# Side-chain swaps in a nanobody against a Niastella DUF5666 protein

The target is a DUF5666 domain-containing protein from Niastella.

Target sequence: MAKSAKKAKPKPKPSIKTKGETVKPQALTASSLVATEAPHSQQVNIAFTFTGGLGQATAVLFRRGVLINMQSVSNSGNINFSNVQTGDVVAVNGVCAGKAVVAINTDTVPDSPEEFTAGLIIASYLIK

Starting nanobody, numbered sequentially along the chain: EVQLVESGGGLVQAGGSLRLSCVASGIILILHQMAWYRQPPGNERDWVATIKSSKIKYADSVKGRFTVSRDNAKNTLYLQMNSLEPEDTATYYCWDFDNQIWGQGTLVTVSS

Backbone model:
Amino acid sequence: MAKSAKKAKPKPKPSIKTKGETVKPQALTASSLVATEAPHSQQVNIAFTFTGGLGQATAVLFRRGVLINMQSVSNSGNINFSNVQTGDVVAVNGVCAGKAVVAINTDTVPDSPEEFTAGLIIASYLIK
Amino acid sequence: EVQLVESGGGLVQAGGSLRLSCVASGIILILHQMAWYRQPPGNERDWVATIKSSKIKYADSVKGRFTVSRDNAKNTLYLQMNSLEPEDTATYYCWDFDNQIWGQGTLVTVSS
């Protein structure tokens, strides 16, 4: 029986194209977590914790040396990247007046979390 | 609905020990990256330890004194705290990285 997974409504896709399209992202619900996303399409959360002073940081997602996405935080917060693949690199650059902790929810090399003392935050994490 | 409930906090003398528990519902805890954080009174929340798959990492300030473990049958994360110091006084929180959900916290007070 070929009850194909009901295709998501694609109207949008599209995606990924030039201007002239309208795309409506939808919030995920608990039931949409049962949808069969491919394992290689993982979501990566980078959590920044600054204590004892202010901080800011930028995370840059690279795939084979090409910038795919980039986001920043001012003070403690989270950056989320979707569609992350094994072999991607998350580069983190920032500054903190006190301690900073960089934590990534997936397996990485080197392991996270990592602690940084006041000064520069410079790190790269290979996504496994 | 995902919920994390911490317990086991209380008043303890310096040098003493406590074990904190975080009971999870709405998730299978071993499938998630979990962490302990703490918030000293009047200060920011600070990282304590993380368990990812089977790897555990600790903040430098607690290495050798604190131990994380899991009981998968009870869907519970533990933090064993030994050689407690007054600087360990804080509300301790359980964190699920994957859902970005905090527990309600349990207060630990370490007196000299």

Every structure here is predicted, and every statement about binding comes from computed assessment of the interface, not from measurement.

## Trial 1

Arginine in place of both Lys52 and Lys57, in the nanobody's CDR2, is predicted to weaken binding. Arg52 gains a salt bridge to target Asp107 but gives up hydrogen bonds to Ile104 and Ser112, while Arg57 loses the bond to the target's Asp111 backbone. The pose shifts, and nanobody Asp98 loses its hydrogen bond to target Asn105. Both lysines stay.

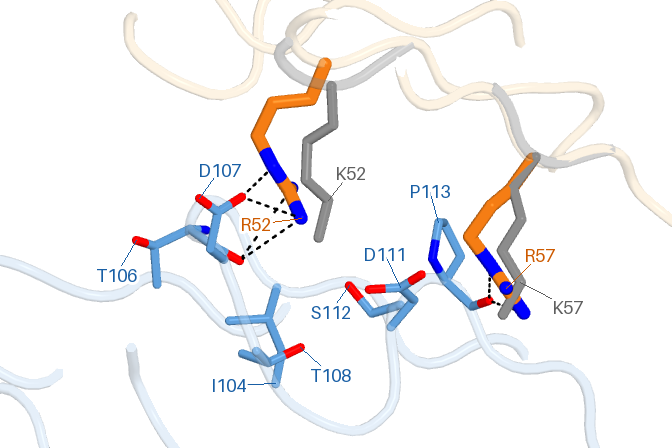
Arg52 and Arg57 near target Ile104, Asp107 and Asp111, with old side chains gray, new ones orange and target residues blue. These views use one predicted model apiece and draw its polar contacts as dashes; the discussion ignores those that don't recur across predictions.

## Trial 2

With arginine in place of Ser53 (CDR2) and tyrosine in place of Phe97 (CDR3), predicted binding is essentially unchanged. Arg53 forms a salt bridge with target Asp107, which serine only grazes, and tyrosine rests on target Ala103 and Asn105 as phenylalanine does. The added charge pair brings no evident net gain, and neither swap is kept.

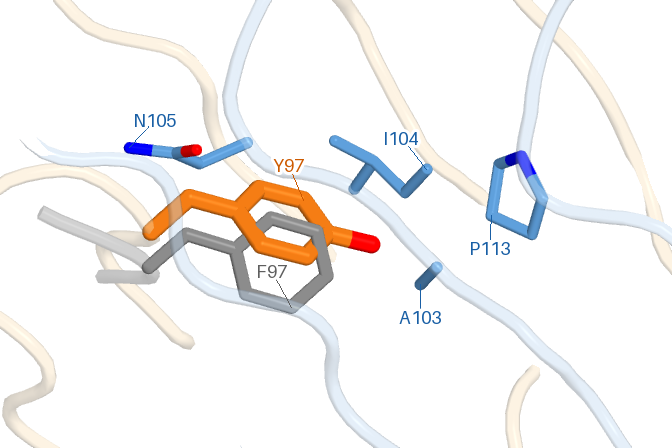
Tyrosine in place of Phe97, beside target Ala103 and Asn105.

## Trial 3

Glutamate in place of Gln33 (CDR1), with asparagine in place of Asp98 (CDR3), is predicted to weaken binding greatly. Both original residues meet target Asn105, Gln33 by packing and Asp98 by a hydrogen bond. Moving a negative charge between them may disturb that arrangement, but the variant cannot be placed reliably and is dropped.

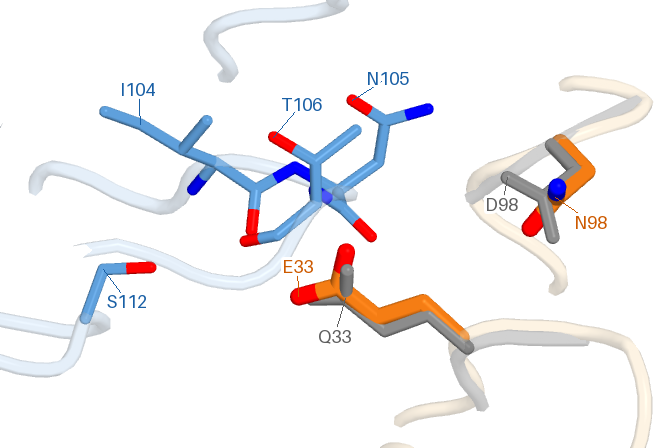
Glu33 and Asn98 overlaid on the earlier pose, near target Asn105.

## Trial 4

Valine in place of Ala59 (CDR2) and alanine in place of Gln100 (CDR3) are predicted to weaken binding sharply. Ala59 only brushes target Glu115, whereas Gln100 lies against target Asn45 and hydrogen-bonds to Asn80, which alanine's methyl group cannot do. That loss or added bulk at 59 could be responsible. No dependable pose emerges, and the pair is discarded.

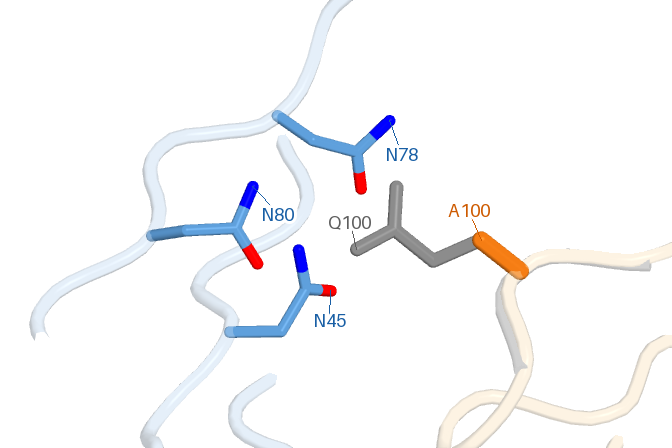
Alanine in place of Gln100, overlaid on the earlier pose near target Asn45 and Asn80.

## Trial 5

Histidine in place of Ala59 and tryptophan in place of Phe97 are also predicted to weaken binding greatly. Both enlarge a side chain, one near target Glu115 and the other against target Ala103 and Asn105. Crowding is plausible, though the pose is too uncertain to show it. The starting nanobody remains the best design so far.

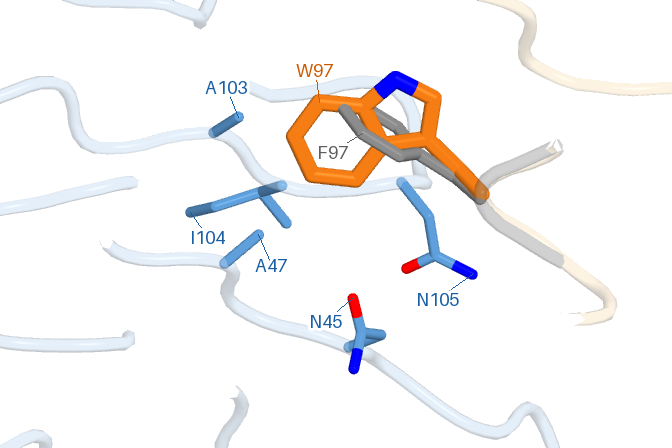
Tryptophan in place of Phe97, overlaid on the earlier pose near target Ala103 and Asn105.

## Trial 6

Valine in place of Thr50 (CDR2), with glutamate in place of Asp98, is predicted to weaken binding. Valine, similar in shape to threonine, still sits on target Pro113, but the longer Glu98 trades the hydrogen bond to target Asn105 for packing on Asn45. The pose shifts: nanobody Lys52 and Phe97 find new partners, while the framework loses contacts with target Thr51 and Glu115. Neither swap is retained.

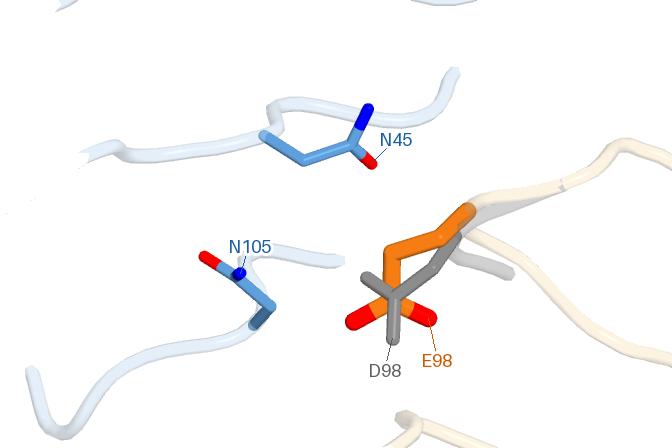
Glutamate in place of Asp98, with target Asn45 and Asn105.

## Trial 7

For asparagine in place of Ser53 and threonine in place of Phe97, the prediction is much weaker binding. Ser53 has little contact to lose, while the short, branched threonine may fail to reach across target Ala103 and Asn105 as the ring does. No reliable pose is available to confirm this, and both swaps are set aside.

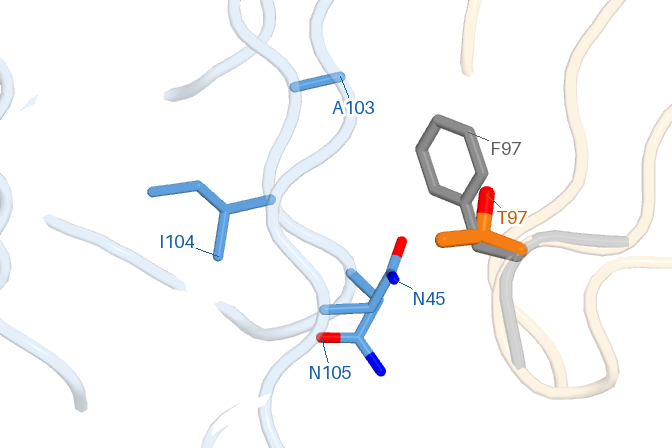
Threonine in place of Phe97, overlaid on the earlier pose near target Ala103 and Asn105.

## Trial 8

Arginine in place of Gln33 and methionine in place of Asp98 are predicted to weaken binding severely. Arginine brings bulk and charge beside target Asn105, and methionine is poorly suited to replace aspartate's hydrogen bond to it. The complex becomes too uncertain to separate these effects, and the variant is dropped.

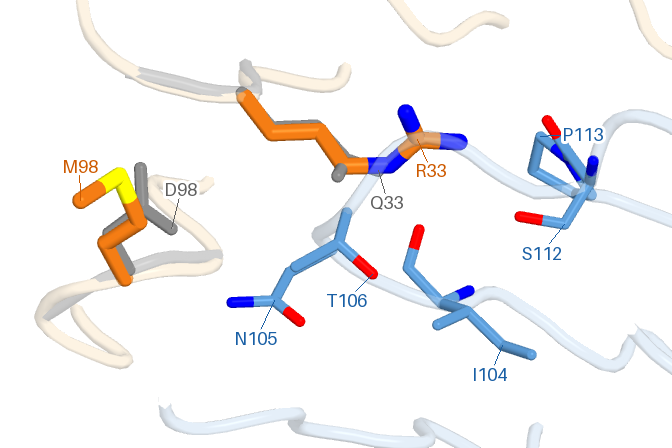
Arg33 and Met98 overlaid on the earlier pose, near target Asn105.

## Trial 9

Asparagine in place of Asp98, now with isoleucine in place of Gln100, is predicted to weaken binding. Neither new residue holds a steady contact, so the hydrogen bonds to target Asn105 and Asn80 disappear, along with the packing on Asn45. Isoleucine has no polar group to offer these amides, which may explain part of the loss. The starting design stands.

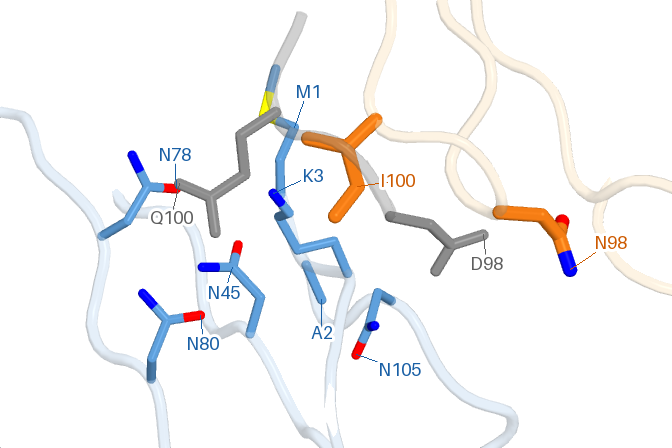
Asn98 and Ile100, with target Asn45, Asn80 and Asn105.

## Trial 10

Aspartate in place of Ser54 (CDR2) and glutamine in place of Phe97 are predicted to strengthen binding greatly. Position 54 makes no lasting contact before or after. Gln97 preserves the packing on target Ala103 and Asn105, extends it to Asn45, and hydrogen-bonds to the Asn45 side chain and the backbones of Asn45 and Ala103. Nanobody Trp95 also settles against target Ala47.

An amide can both donate and accept hydrogen bonds, so it probably satisfies polar groups that a phenyl ring can only cover. Glutamine is the likelier contributor, although it is not tested alone. Both swaps are carried forward.

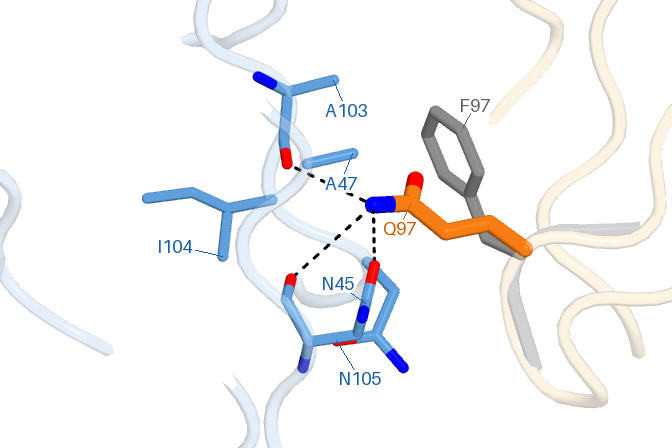
Glutamine in place of Phe97, among target Asn45, Ala103 and Asn105.

## Trial 11

Serine in place of Gln33, with arginine in place of Lys52, is predicted to strengthen binding. The smaller Ser33 still touches target Asn105. Arg52 keeps the packing and backbone hydrogen bond at target Thr106, and exchanges bonds to Ile104 and Ser112 for a salt bridge with Asp107. As the pose shifts, nanobody Asp98 loses its bond to target Asn105, and Gln100 leaves target Asn45.

The same salt bridge appears in trial 1 with the opposite outcome, so arginine's value seems to depend on the accompanying residues. Both swaps join the best design so far.

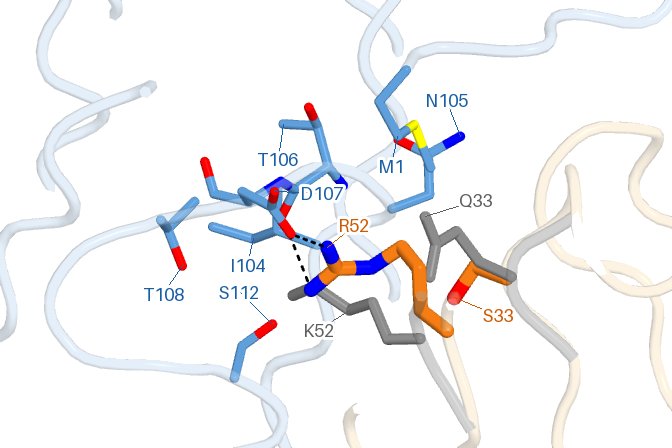
Arg52 and Ser33, with target Asn105, Thr106 and Asp107.

## Trial 12

Glutamate in place of Ile30 (CDR1) and asparagine in place of Asp98 are predicted to strengthen binding further. Position 30 has no steady target contact in either form. Asp98 now only grazes target Lys3 and Asn105, whereas Asn98 packs against Asn105 and restores the hydrogen bond. In the framework, Glu44 gains a hydrogen bond to the target's Gly52 backbone, and Arg45 and Asp46 gain bonds to target Thr51.

Asn98 also appears in trials 3 and 9, so any benefit probably depends on its surroundings, and a contribution from Glu30 cannot be excluded. Both swaps are kept.

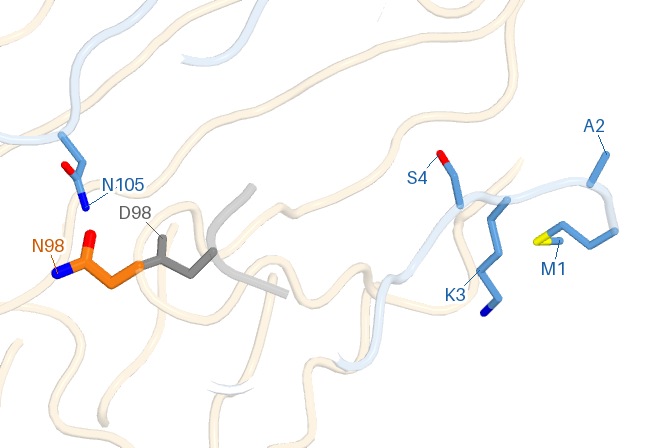
Asparagine in place of Asp98, near target Lys3 and Asn105.

## Trial 13

Tyrosine in place of Arg52 and isoleucine in place of Gln97 are predicted to weaken binding greatly. Tyrosine lacks the charge to pair with target Asp107, and isoleucine's side chain cannot hydrogen-bond to target Asn45 or Ala103. Either loss could matter, but no trustworthy pose results. Arg52 and Gln97 stay.

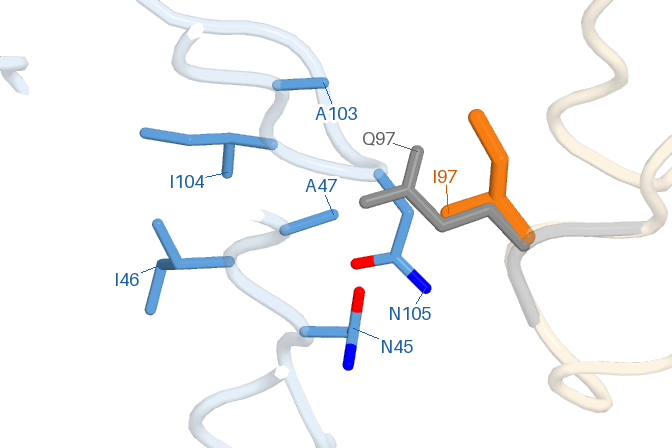
Isoleucine in place of Gln97, overlaid on the earlier pose near target Asn45 and Ala103.

## Trial 14

Predicted binding weakens with threonine in place of both Gln97 and Gln100. Thr97 touches target Asn105 and bonds to Asn45 through its own backbone, but loses Ala103. Thr100 still meets target Asn78 without bonding to Asn80. Nanobody Trp95 moves from target Ala47 to Asn78, and Asn98 loses its bond to target Asn105. Threonine, though polar, appears too short for these roles, and the glutamines remain.

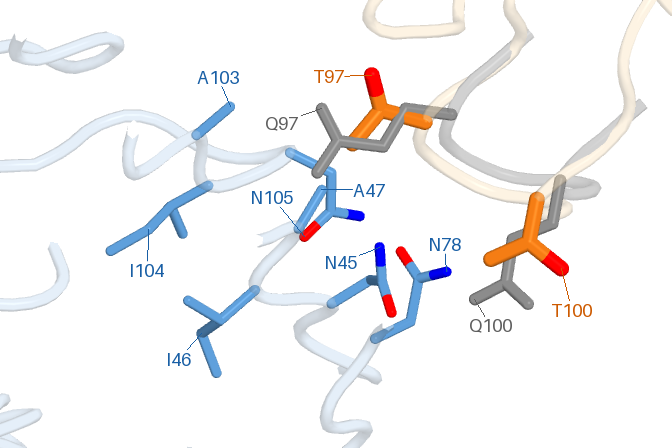
Thr97 and Thr100, with target Asn45, Asn78 and Ala103.

## Trial 15

Glycine in place of Ser33 and tryptophan in place of Tyr58 (CDR2) are predicted to weaken binding. Without a side chain, position 33 no longer touches target Asn105, while tryptophan, like tyrosine, only skims target Glu115. The pose shifts, and the lost packing or glycine's flexibility may contribute. Neither swap is adopted.

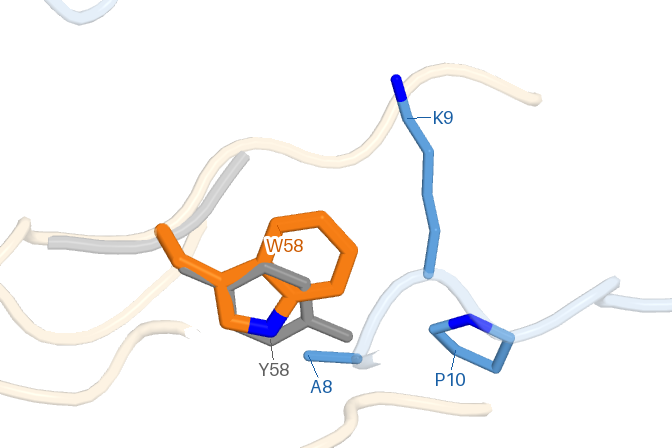
Tryptophan in place of Tyr58, with target Ala8, Lys9 and Pro10.

## Trial 16

Glutamine in place of Ser33, with alanine in place of Arg52, is predicted to weaken binding greatly. The nanobody takes a different pose, in which the restored Gln33 touches target Asn105 and hydrogen-bonds to Asn45. Ala52 retains none of arginine's contacts with target Ile104, Thr106 and Asp107, suggesting that a long basic side chain helps fix the orientation. The pair is discarded.

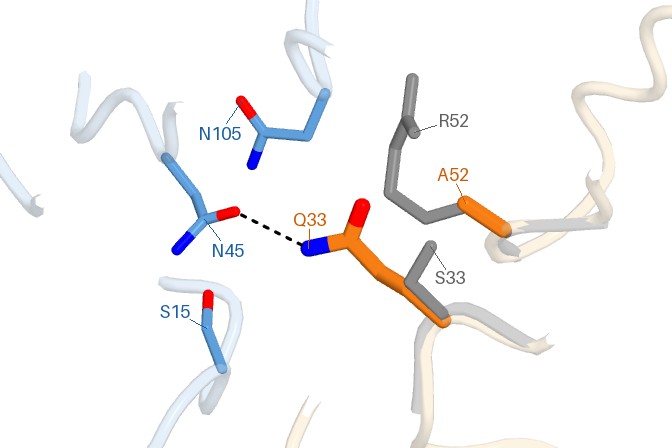
Ala52 and Gln33, with target Asn45 and Asn105.

## Trial 17

Tyrosine in place of Ala59 and asparagine in place of Gln97 are predicted to weaken binding sharply. Asparagine keeps the amide but is shorter by a methylene group, and may not span target Asn45 and Ala103. Tyrosine could equally be responsible, since every variant enlarged at 59 lacks a reliable pose, including this one. Neither swap is kept.

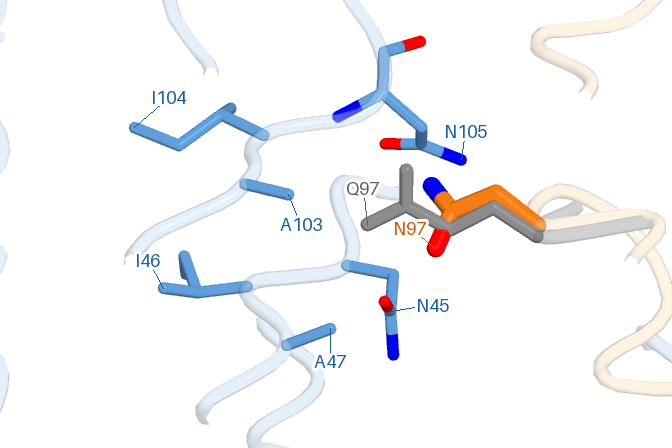
Asparagine in place of Gln97, overlaid on the earlier pose near target Asn45 and Ala103.

## What the predictions favor

The best design overall comes from trial 12 and carries Glu30, Ser33, Arg52, Asp54, Gln97 and Asn98. Its interface is modelled with confidence, and it is predicted to bind far more strongly than the starting nanobody.

Final sequence: EVQLVESGGGLVQAGGSLRLSCVASGIILELHSMAWYRQPPGNERDWVATIRSDKIKYADSVKGRFTVSRDNAKNTLYLQMNSLEPEDTATYYCWDQNNQIWGQGTLVTVSS

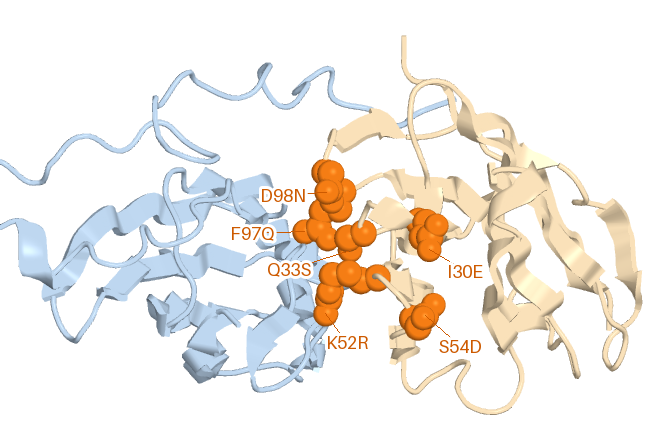
The final complex, with the target pale blue, the nanobody pale orange and side chains that differ from the start as orange spheres.

The predictions favor amides in CDR3 facing the target's asparagine-rich surface: Gln97 for target Asn45 and Ala103, Gln100 for Asn80 and, in this setting, Asn98 for Asn105. Nanobody Ser33 supplies a small contact with that same asparagine. In CDR2, a long basic residue at 52 suits target Ile104 to Asp107, while Lys55 pairs with target Asp111, and Thr50 and Lys57 rest on target Pro113.

Other contacts come from residues that are never varied. Nanobody Trp47 covers target Val101, Pro113 and Glu115, Tyr37 meets target Thr49, and Trp95 meets target Ala47. Framework residues 44 to 46 hold target Thr51 and Gly52, with Asp46 also pairing with target Lys99.

Because the swaps come in pairs, the cautions apply to combinations. The predictions disfavor variants that shorten Gln97 or Gln100 or replace them with aliphatic residues, remove the positive charge at 52, enlarge Ala59, or put glycine or a charged residue at 33.